Reading the interface of a minibinder for a YCII-related protein

The starting design is a 64-residue minibinder that lays two helices against its target, a bacterial YCII-related domain-containing protein. Every structure and binding outcome here comes from computation, not experiment.

Target sequence: MRFMVMVKATKESEAGEMPSEELLAAMGAYNQELIDAGIMQAGEGLHPSSRGARVTFSGSSRTVTDGPFAETRELVAGYWIWEVESLEKAIEWVKRCPNPMTGDSDIEIRQIFTAEDFGAEFTPELREQEERQRAQMATGKPQ

Starting binder: EEEDTREQLERKLRLYQSFFGMYAYWYGQSIENGQSPRLRRFLLRMAQYDLEQIIETLERLAAQ

This is the structural model for those sequences.
Amino acid sequence: MRFMVMVKATKESEAGEMPSEELLAAMGAYNQELIDAGIMQAGEGLHPSSRGARVTFSGSSRTVTDGPFAETRELVAGYWIWEVESLEKAIEWVKRCPNPMTGDSDIEIRQIFTAEDFGAEFTPELREQEERQRAQMATGKPQ
Amino acid sequence: EEEDTREQLERKLRLYQSFFGMYAYWYGQSIENGQSPRLRRFLLRMAQYDLEQIIETLERLAAQ
């Protein structure tokens, strides 16, 4: 099963505060465990939301709102993609994580769709489109 | 100890490249922000480790 595992932002991370050496060392060791176990499929840190934007869709309207954004605990500071057996296993691994932030923080776990989850609604036409899109991504187009 | 497949090596390569970029960015920020020499050396050692893993992974891919 594949999961998006999101490290939620804090006031400190949104302010651009650099993590301490102790936190970086602890997270580095934890990340190495994930790599060695074959669990980690991807992982990235994100800049604060002040370097981001939202595009709001309403009918034919497209409105751009520059960051920073409110509701800090709903923002993402970093994420992983994991391959694990179950949500219960993902939770067990997350509980072993050092606190990734200087204060109280959250890690959110969400299961990623598989082709099986689309079921009978997955037509031959949609399958062909998805295969073309995957082939384009496999050419390694950066950006 | 487990022998990696080509797909596993390509995944590891991408992961170490991402971590290298992150530590290199934080190193540059530590200079701009006037962070301690101890923190700067730590960030540099972390980037160096990831670079060594990148090179090792590329060598293993070339051997396949």

On the binder's first helix, Lys12, Leu15, Tyr16 and Phe19 cover a nonpolar patch formed by target Ile35, Met40 and Ala42, while Ser18 hydrogen-bonds to target Gly43 and Glu44. Further along, Trp26 rests on target Pro19 and Leu24. On the second helix, Arg38 forms a salt bridge with target Glu21.

Each round makes swaps in the template, the best design so far. Residues belong to the binder unless marked as the target's.

Round 1. What happens to affinity when R11M, R38E and L39A are introduced?

Result: Predicted affinity falls sharply, and no reliable bound pose emerges. In the template, Arg11 lies against target Gln41, while Arg38 and Leu39 meet target Glu21. Turning a salt bridge into a pair of negative charges is a plausible cause, though the other swaps may contribute.

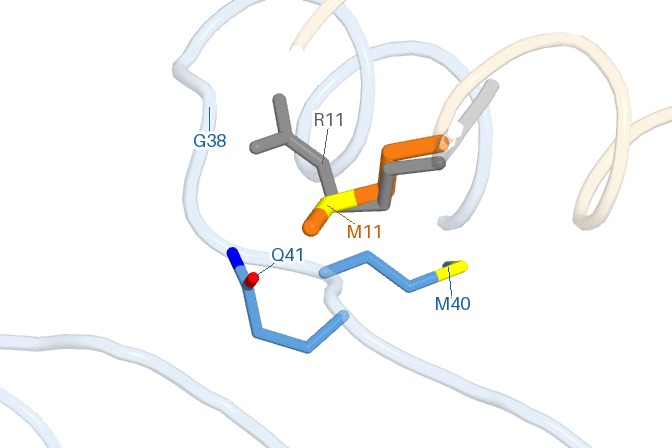
R11M near target Gly38, Met40 and Gln41, with the old side chain gray, the new one orange and target residues blue. Each close-up shows one of several predicted models, with close polar atoms joined by dashes; the text goes by what most predictions agree on, which may be fewer bonds.

Round 2. Would Q17K, N33R and Q35E be a gain or a loss for binding?

Result: A predicted gain, and this becomes the template. Asn33 and Gln35 only graze target Met18. The longer Arg33 hydrogen-bonds to the backbone of target Gly16, and Glu35, in the binder's loop, settles against target Met18. Position 17 makes no lasting contact either way, so a better hold on this target loop is the likelier explanation.

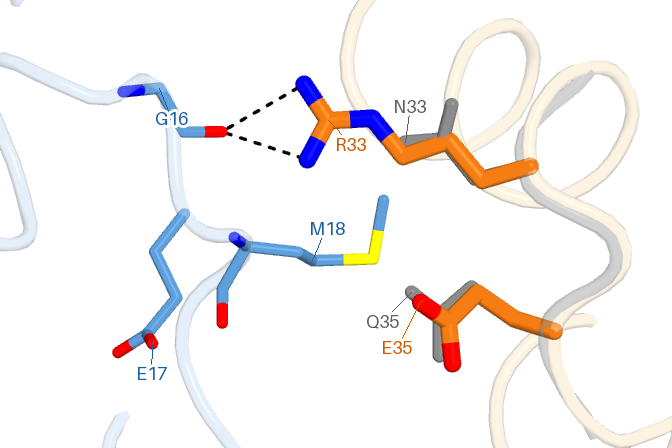
N33R and Q35E beside target Gly16, Glu17 and Met18.

Round 3. How should the variant with S30V, L39R and M46H rank against the template?

Result: Far below it in predicted binding. Val30 keeps little of Ser30's contact with target Met18, and Glu35 loses its own. Arg39 still meets that methionine but, unlike leucine, misses target Glu21, while His46 only brushes target Ala25. The hold on the target loop seems to loosen.

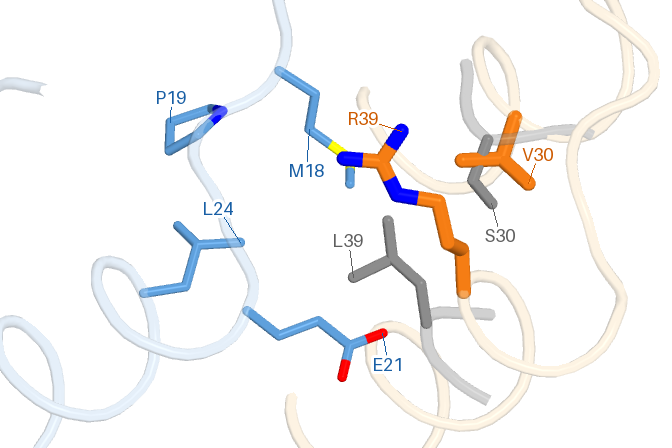
L39R and S30V with target Met18, Pro19, Glu21 and Leu24.

Round 4. Can you tell whether L15N, Y16M and R33Y affect binding?

Result: They seem to: modelled binding weakens greatly, leaving no dependable pose. The swaps put a polar group where Leu15 covers target Met40 and Ala42, and remove the side chains that hydrogen-bond to target Gln32 and Gly16. Any of these could matter.

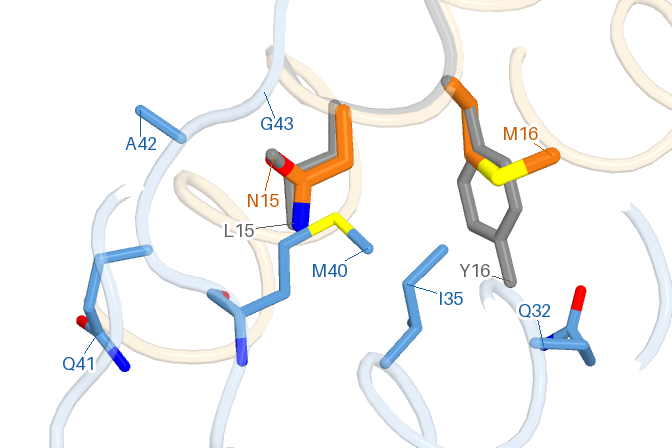
L15N and Y16M laid onto the template's pose, near target Gln32, Ile35, Met40 and Ala42.

Round 5. Do Q29M, F42A and M46Q hurt binding?

Result: No, they are predicted to help, and all three are kept. Met29 lies against target Met18, which glutamine only skims, plausibly a better nonpolar match. Ala42 gives up the ring's contacts with target Leu24 and Ala25 but still meets target Glu21, and Gln46 touches that helix lightly. Tyr25 gains a hydrogen bond to target Arg51, so less bulk may let the binder settle differently.

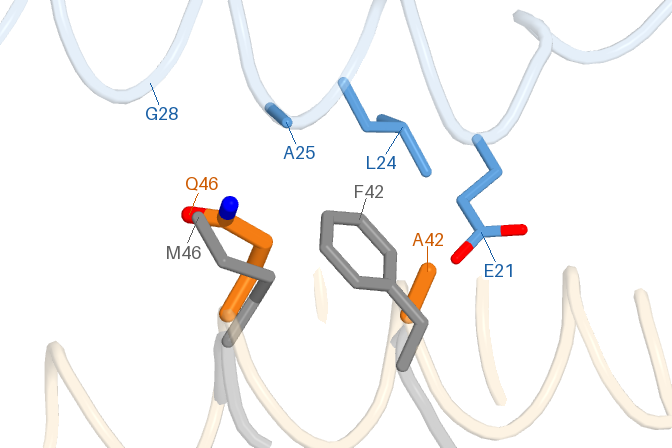
F42A and M46Q facing target Glu21, Leu24, Ala25 and Gly28.

Round 6. True or false: with A42H and Q46F, the binder no longer binds as well as the template?

Result: True, it is predicted to bind far less well. His42 still meets target Glu21, and Phe46 presses on target Leu24 and Ala25 more fully than glutamine does. The contacts do not explain the drop, though two rings may be too bulky against this target helix.

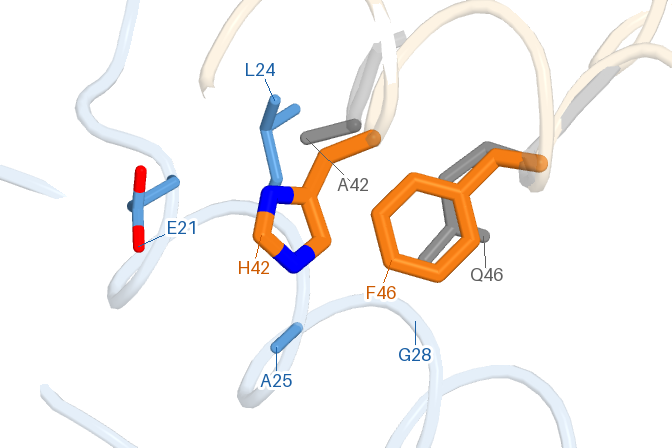
Q46F and A42H facing target Glu21, Leu24, Ala25 and Gly28.

Round 7. What happens to affinity when D50N, E52D and Q53K enter the second helix?

Result: Predicted affinity rises, giving a new template. None of these positions has steady contact beforehand, and afterwards only Lys53 grazes target Gln32. Elsewhere, Leu15 picks up target Ile35 and Gln46 closes on target Leu24. The benefit may be indirect, perhaps from making the binder less negative beside an acidic target.

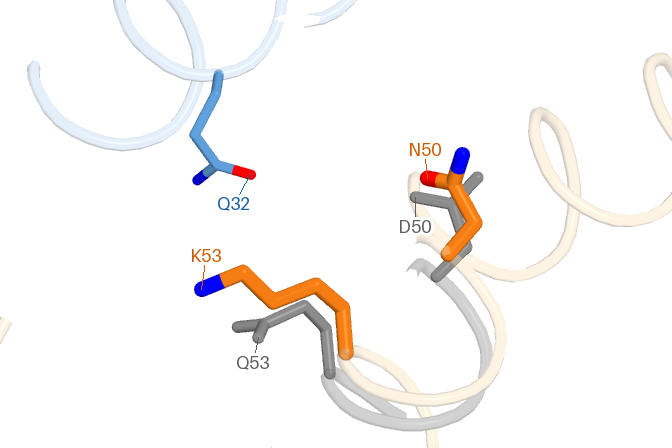
Q53K and D50N with target Gln32.

Round 8. Would R11E, F19H and Y49H be a gain or a loss?

Result: A loss in computed binding. Glu11 lacks arginine's hydrogen bond to target Gln41, while His49 preserves the one to target Gln32. His19 leaves target Asn31 and bonds to the backbone of target Gly43, as Ser18 loses that same partner. A polar ring may also suit target Met40 less well than phenylalanine.

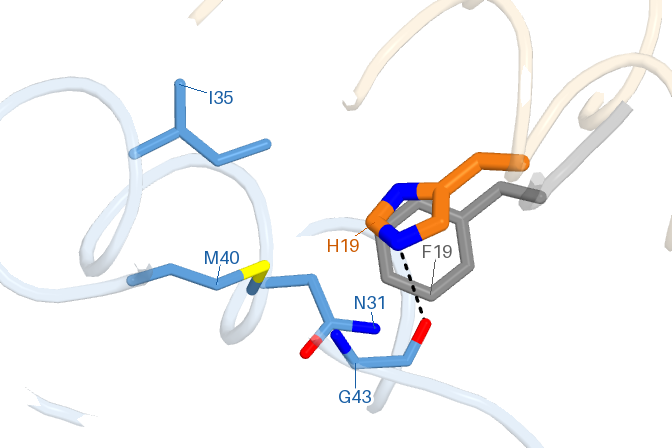
F19H among target Asn31, Ile35, Met40 and Gly43.

Round 9. How should the variant with E1S and S18N rank against the template?

Result: Above it in predicted binding, so it takes over. Ser1 removes a negative charge close to target Asp36, which probably eases repulsion. Asn18 bonds to target Glu44 and the backbone of target Gly43 just as serine does, so its contacts show no obvious advantage.

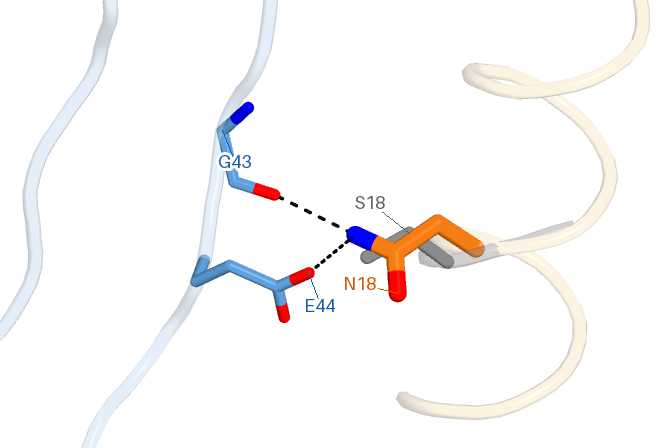
S18N beside target Gly43 and Glu44.

Round 10. Can you tell whether L15I, M29I and L43I affect binding?

Result: They don't appear to, as predicted binding is about the same, and the template stays. Ile15 still covers target Ile35 and Met40, Ile29 firms up contact with target Met18, and Ile43 eases away from target Leu24. These similarly sized nonpolar side chains seem to trade small gains and losses.

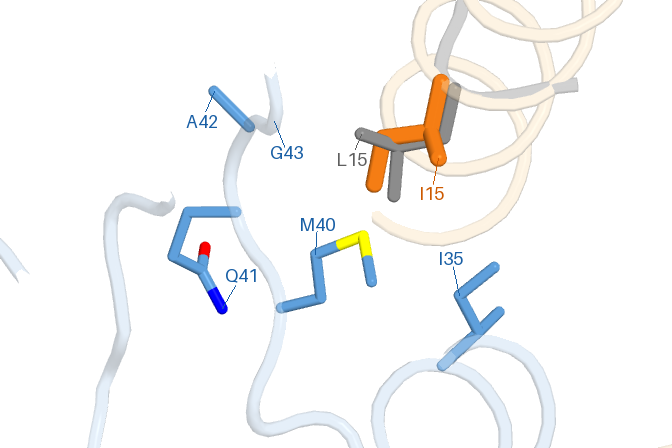
L15I with target Ile35, Met40, Gln41 and Ala42.

Round 11. Do F19I, E35V and L39D hurt binding?

Result: Yes, they lower predicted binding. Ile19 loses the ring's contacts with target Asn31 and Met40 and scarcely reaches target Ile35, probably leaving the patch underfilled. Val35 stays on target Met18, but Asp39 leaves it to hydrogen-bond with the backbone of target Glu21, and Ser30 and Arg33 also slip off the methionine.

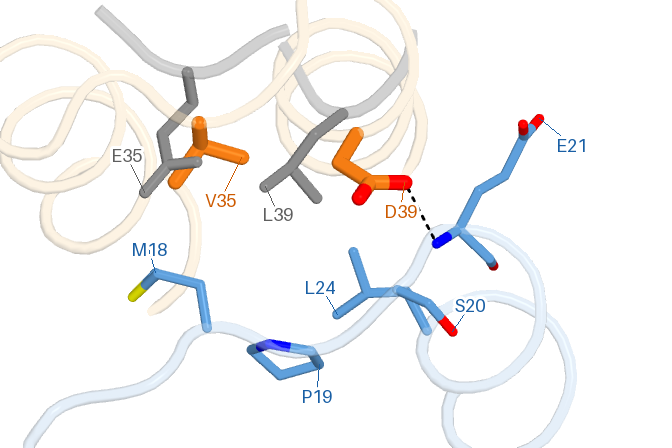
L39D and E35V near target Met18, Pro19, Ser20 and Glu21.

Round 12. True or false: with Y16I, L39W and K53L, the binder falls short of the template?

Result: True, modelled binding is much weaker. Ile16 cannot make tyrosine's hydrogen bond to target Gln32, although Leu53 now leans on that residue. Trp39 spreads beyond target Met18 onto target Pro19 and Leu24, while Trp26 loses both. One tryptophan may simply be displacing the other.

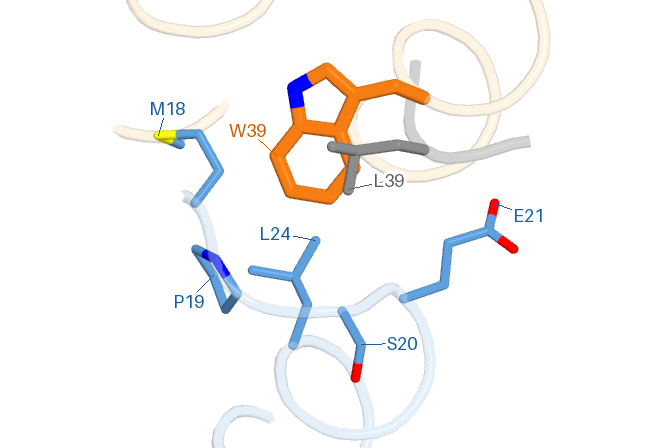
L39W near target Met18, Pro19 and Leu24.

Round 13. What happens to affinity when R11L, L39R and L43P are introduced?

Result: Predicted affinity holds steady, and the template is unchanged. Leu11 touches target Gln41 without arginine's hydrogen bond, while Arg39 adds one to the backbone of target Met18, perhaps compensating. Pro43 meets target Met18 and Leu24, despite proline's tendency to disturb helices. L39R also appears in round 3, so that loss probably depends on the accompanying swaps or the older template.

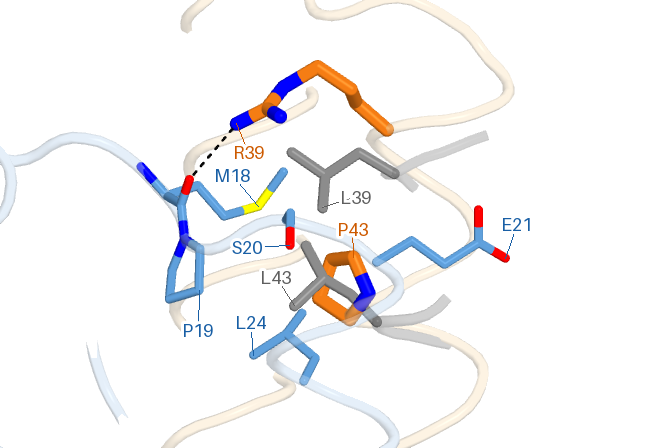
L39R and L43P near target Met18, Glu21 and Leu24.

Round 14. Would L15I, N18S and L43A be a gain or a loss?

Result: Neither one in the prediction, so they are not kept. Ile15 covers the same patch as leucine, and Ala43 retains only a light touch on target Leu24. Ser18 matches asparagine's hydrogen bonds, which hints, without proof, that E1S matters more in round 9.

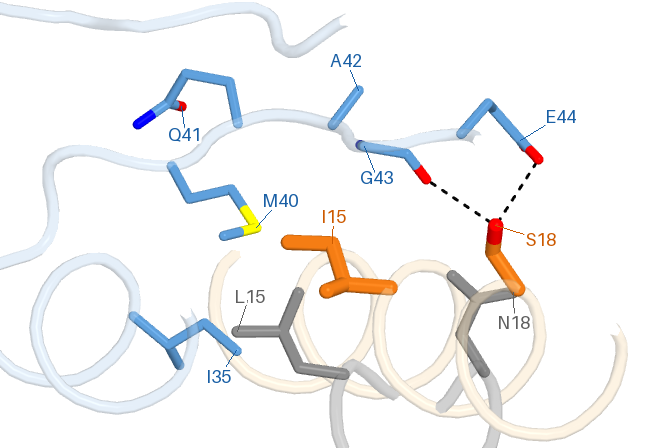
L15I and N18S with target Ile35, Met40, Gly43 and Glu44.

Round 15. How should the variant with K12V, Y16T and L43W rank against the template?

Result: Far below it in computed binding, with no trustworthy pose. Lys12 and Tyr16 both rest on target Ile35 in the template. Their short, branched replacements may fail to reach it and are less suited to a helix, while tryptophan may crowd the place where Leu43 meets target Leu24.

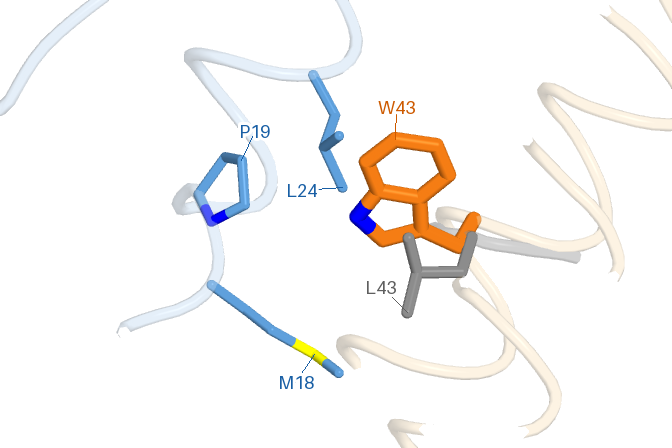
L43W laid onto the template's pose, near target Met18, Pro19 and Leu24.

Round 16. Can you tell whether K12G and Y23S affect binding?

Result: They seem to: predicted binding weakens. Gly12 has no side chain to lay on target Ile35, and Ser23 loses tyrosine's faint touch on target Leu24. Phe19 and Trp26 shed contacts too, possibly because glycine makes the first helix less steady.

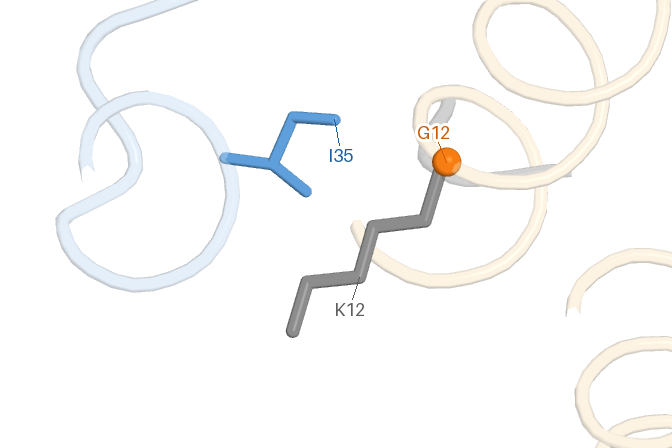
K12G beside target Ile35.

Round 17. Do K12W and A42H hurt binding?

Result: Yes, predicted binding suffers badly, and the binder cannot be placed with confidence. Rings replace the flexible Lys12 on target Ile35 and the small Ala42 on target Glu21. His42 also features in round 6, which makes it a suspect, but it is never tested alone.

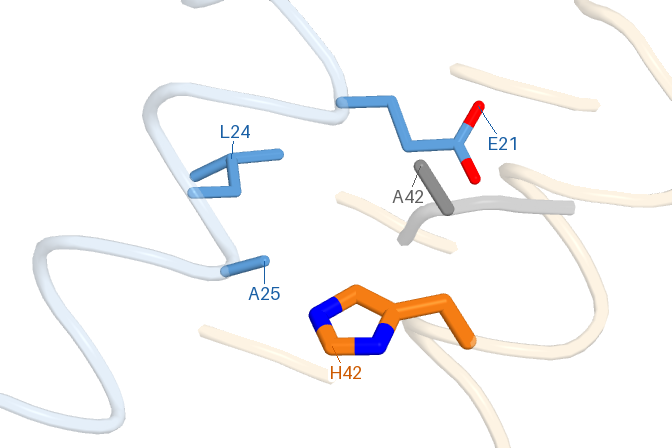
A42H facing target Glu21, Leu24 and Ala25.

The best design overall is the template from round 9, which has a confidently modelled interface and is predicted to bind far better than the start. It carries E1S, Q17K, S18N, Q29M, N33R, Q35E, F42A, M46Q, D50N, E52D and Q53K.

Final binder: SEEDTREQLERKLRLYKNFFGMYAYWYGMSIERGESPRLRRALLRQAQYNLDKIIETLERLAAQ

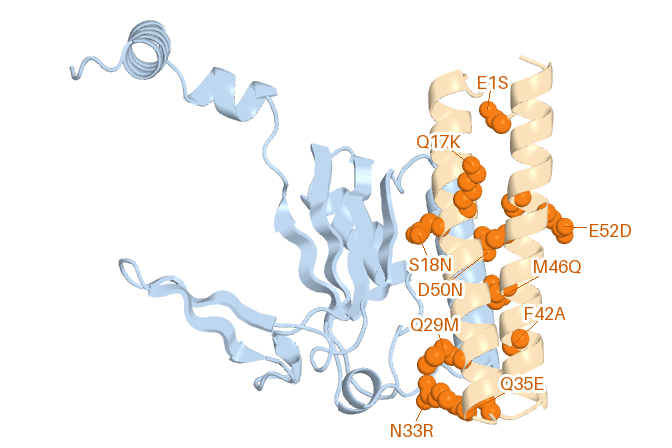
The final complex, with the target pale blue, the binder pale orange and side chains that differ from the start as orange spheres.

Because the swaps always come in groups, lessons about single positions are inferences. The predictions favor a first helix that covers target Ile35 and Met40 with a long, slender Lys12, leucine or isoleucine at 15, and the aromatic Tyr16 and Phe19. Around that patch they favor hydrogen bonds, from Tyr16 and Tyr49 to target Gln32 and from serine or asparagine at 18 to target Gly43 and Glu44.

At the target's loop and the adjoining helix, they favor Trp26 on target Pro19 and Leu24, a nonpolar residue at 29, Ser30, Arg33 and Glu35 around target Met18, and the positive Arg38 and Arg45 beside target Glu21. Small Ala42 and flexible Gln46 fit here, and position 43 tolerates smaller side chains. The predictions argue against shortening 12, 16 or 19, putting histidine at 42 or rings at 46, adding tryptophan at 12, 39 or 43, and placing acidic side chains near target Glu21 or Asp36.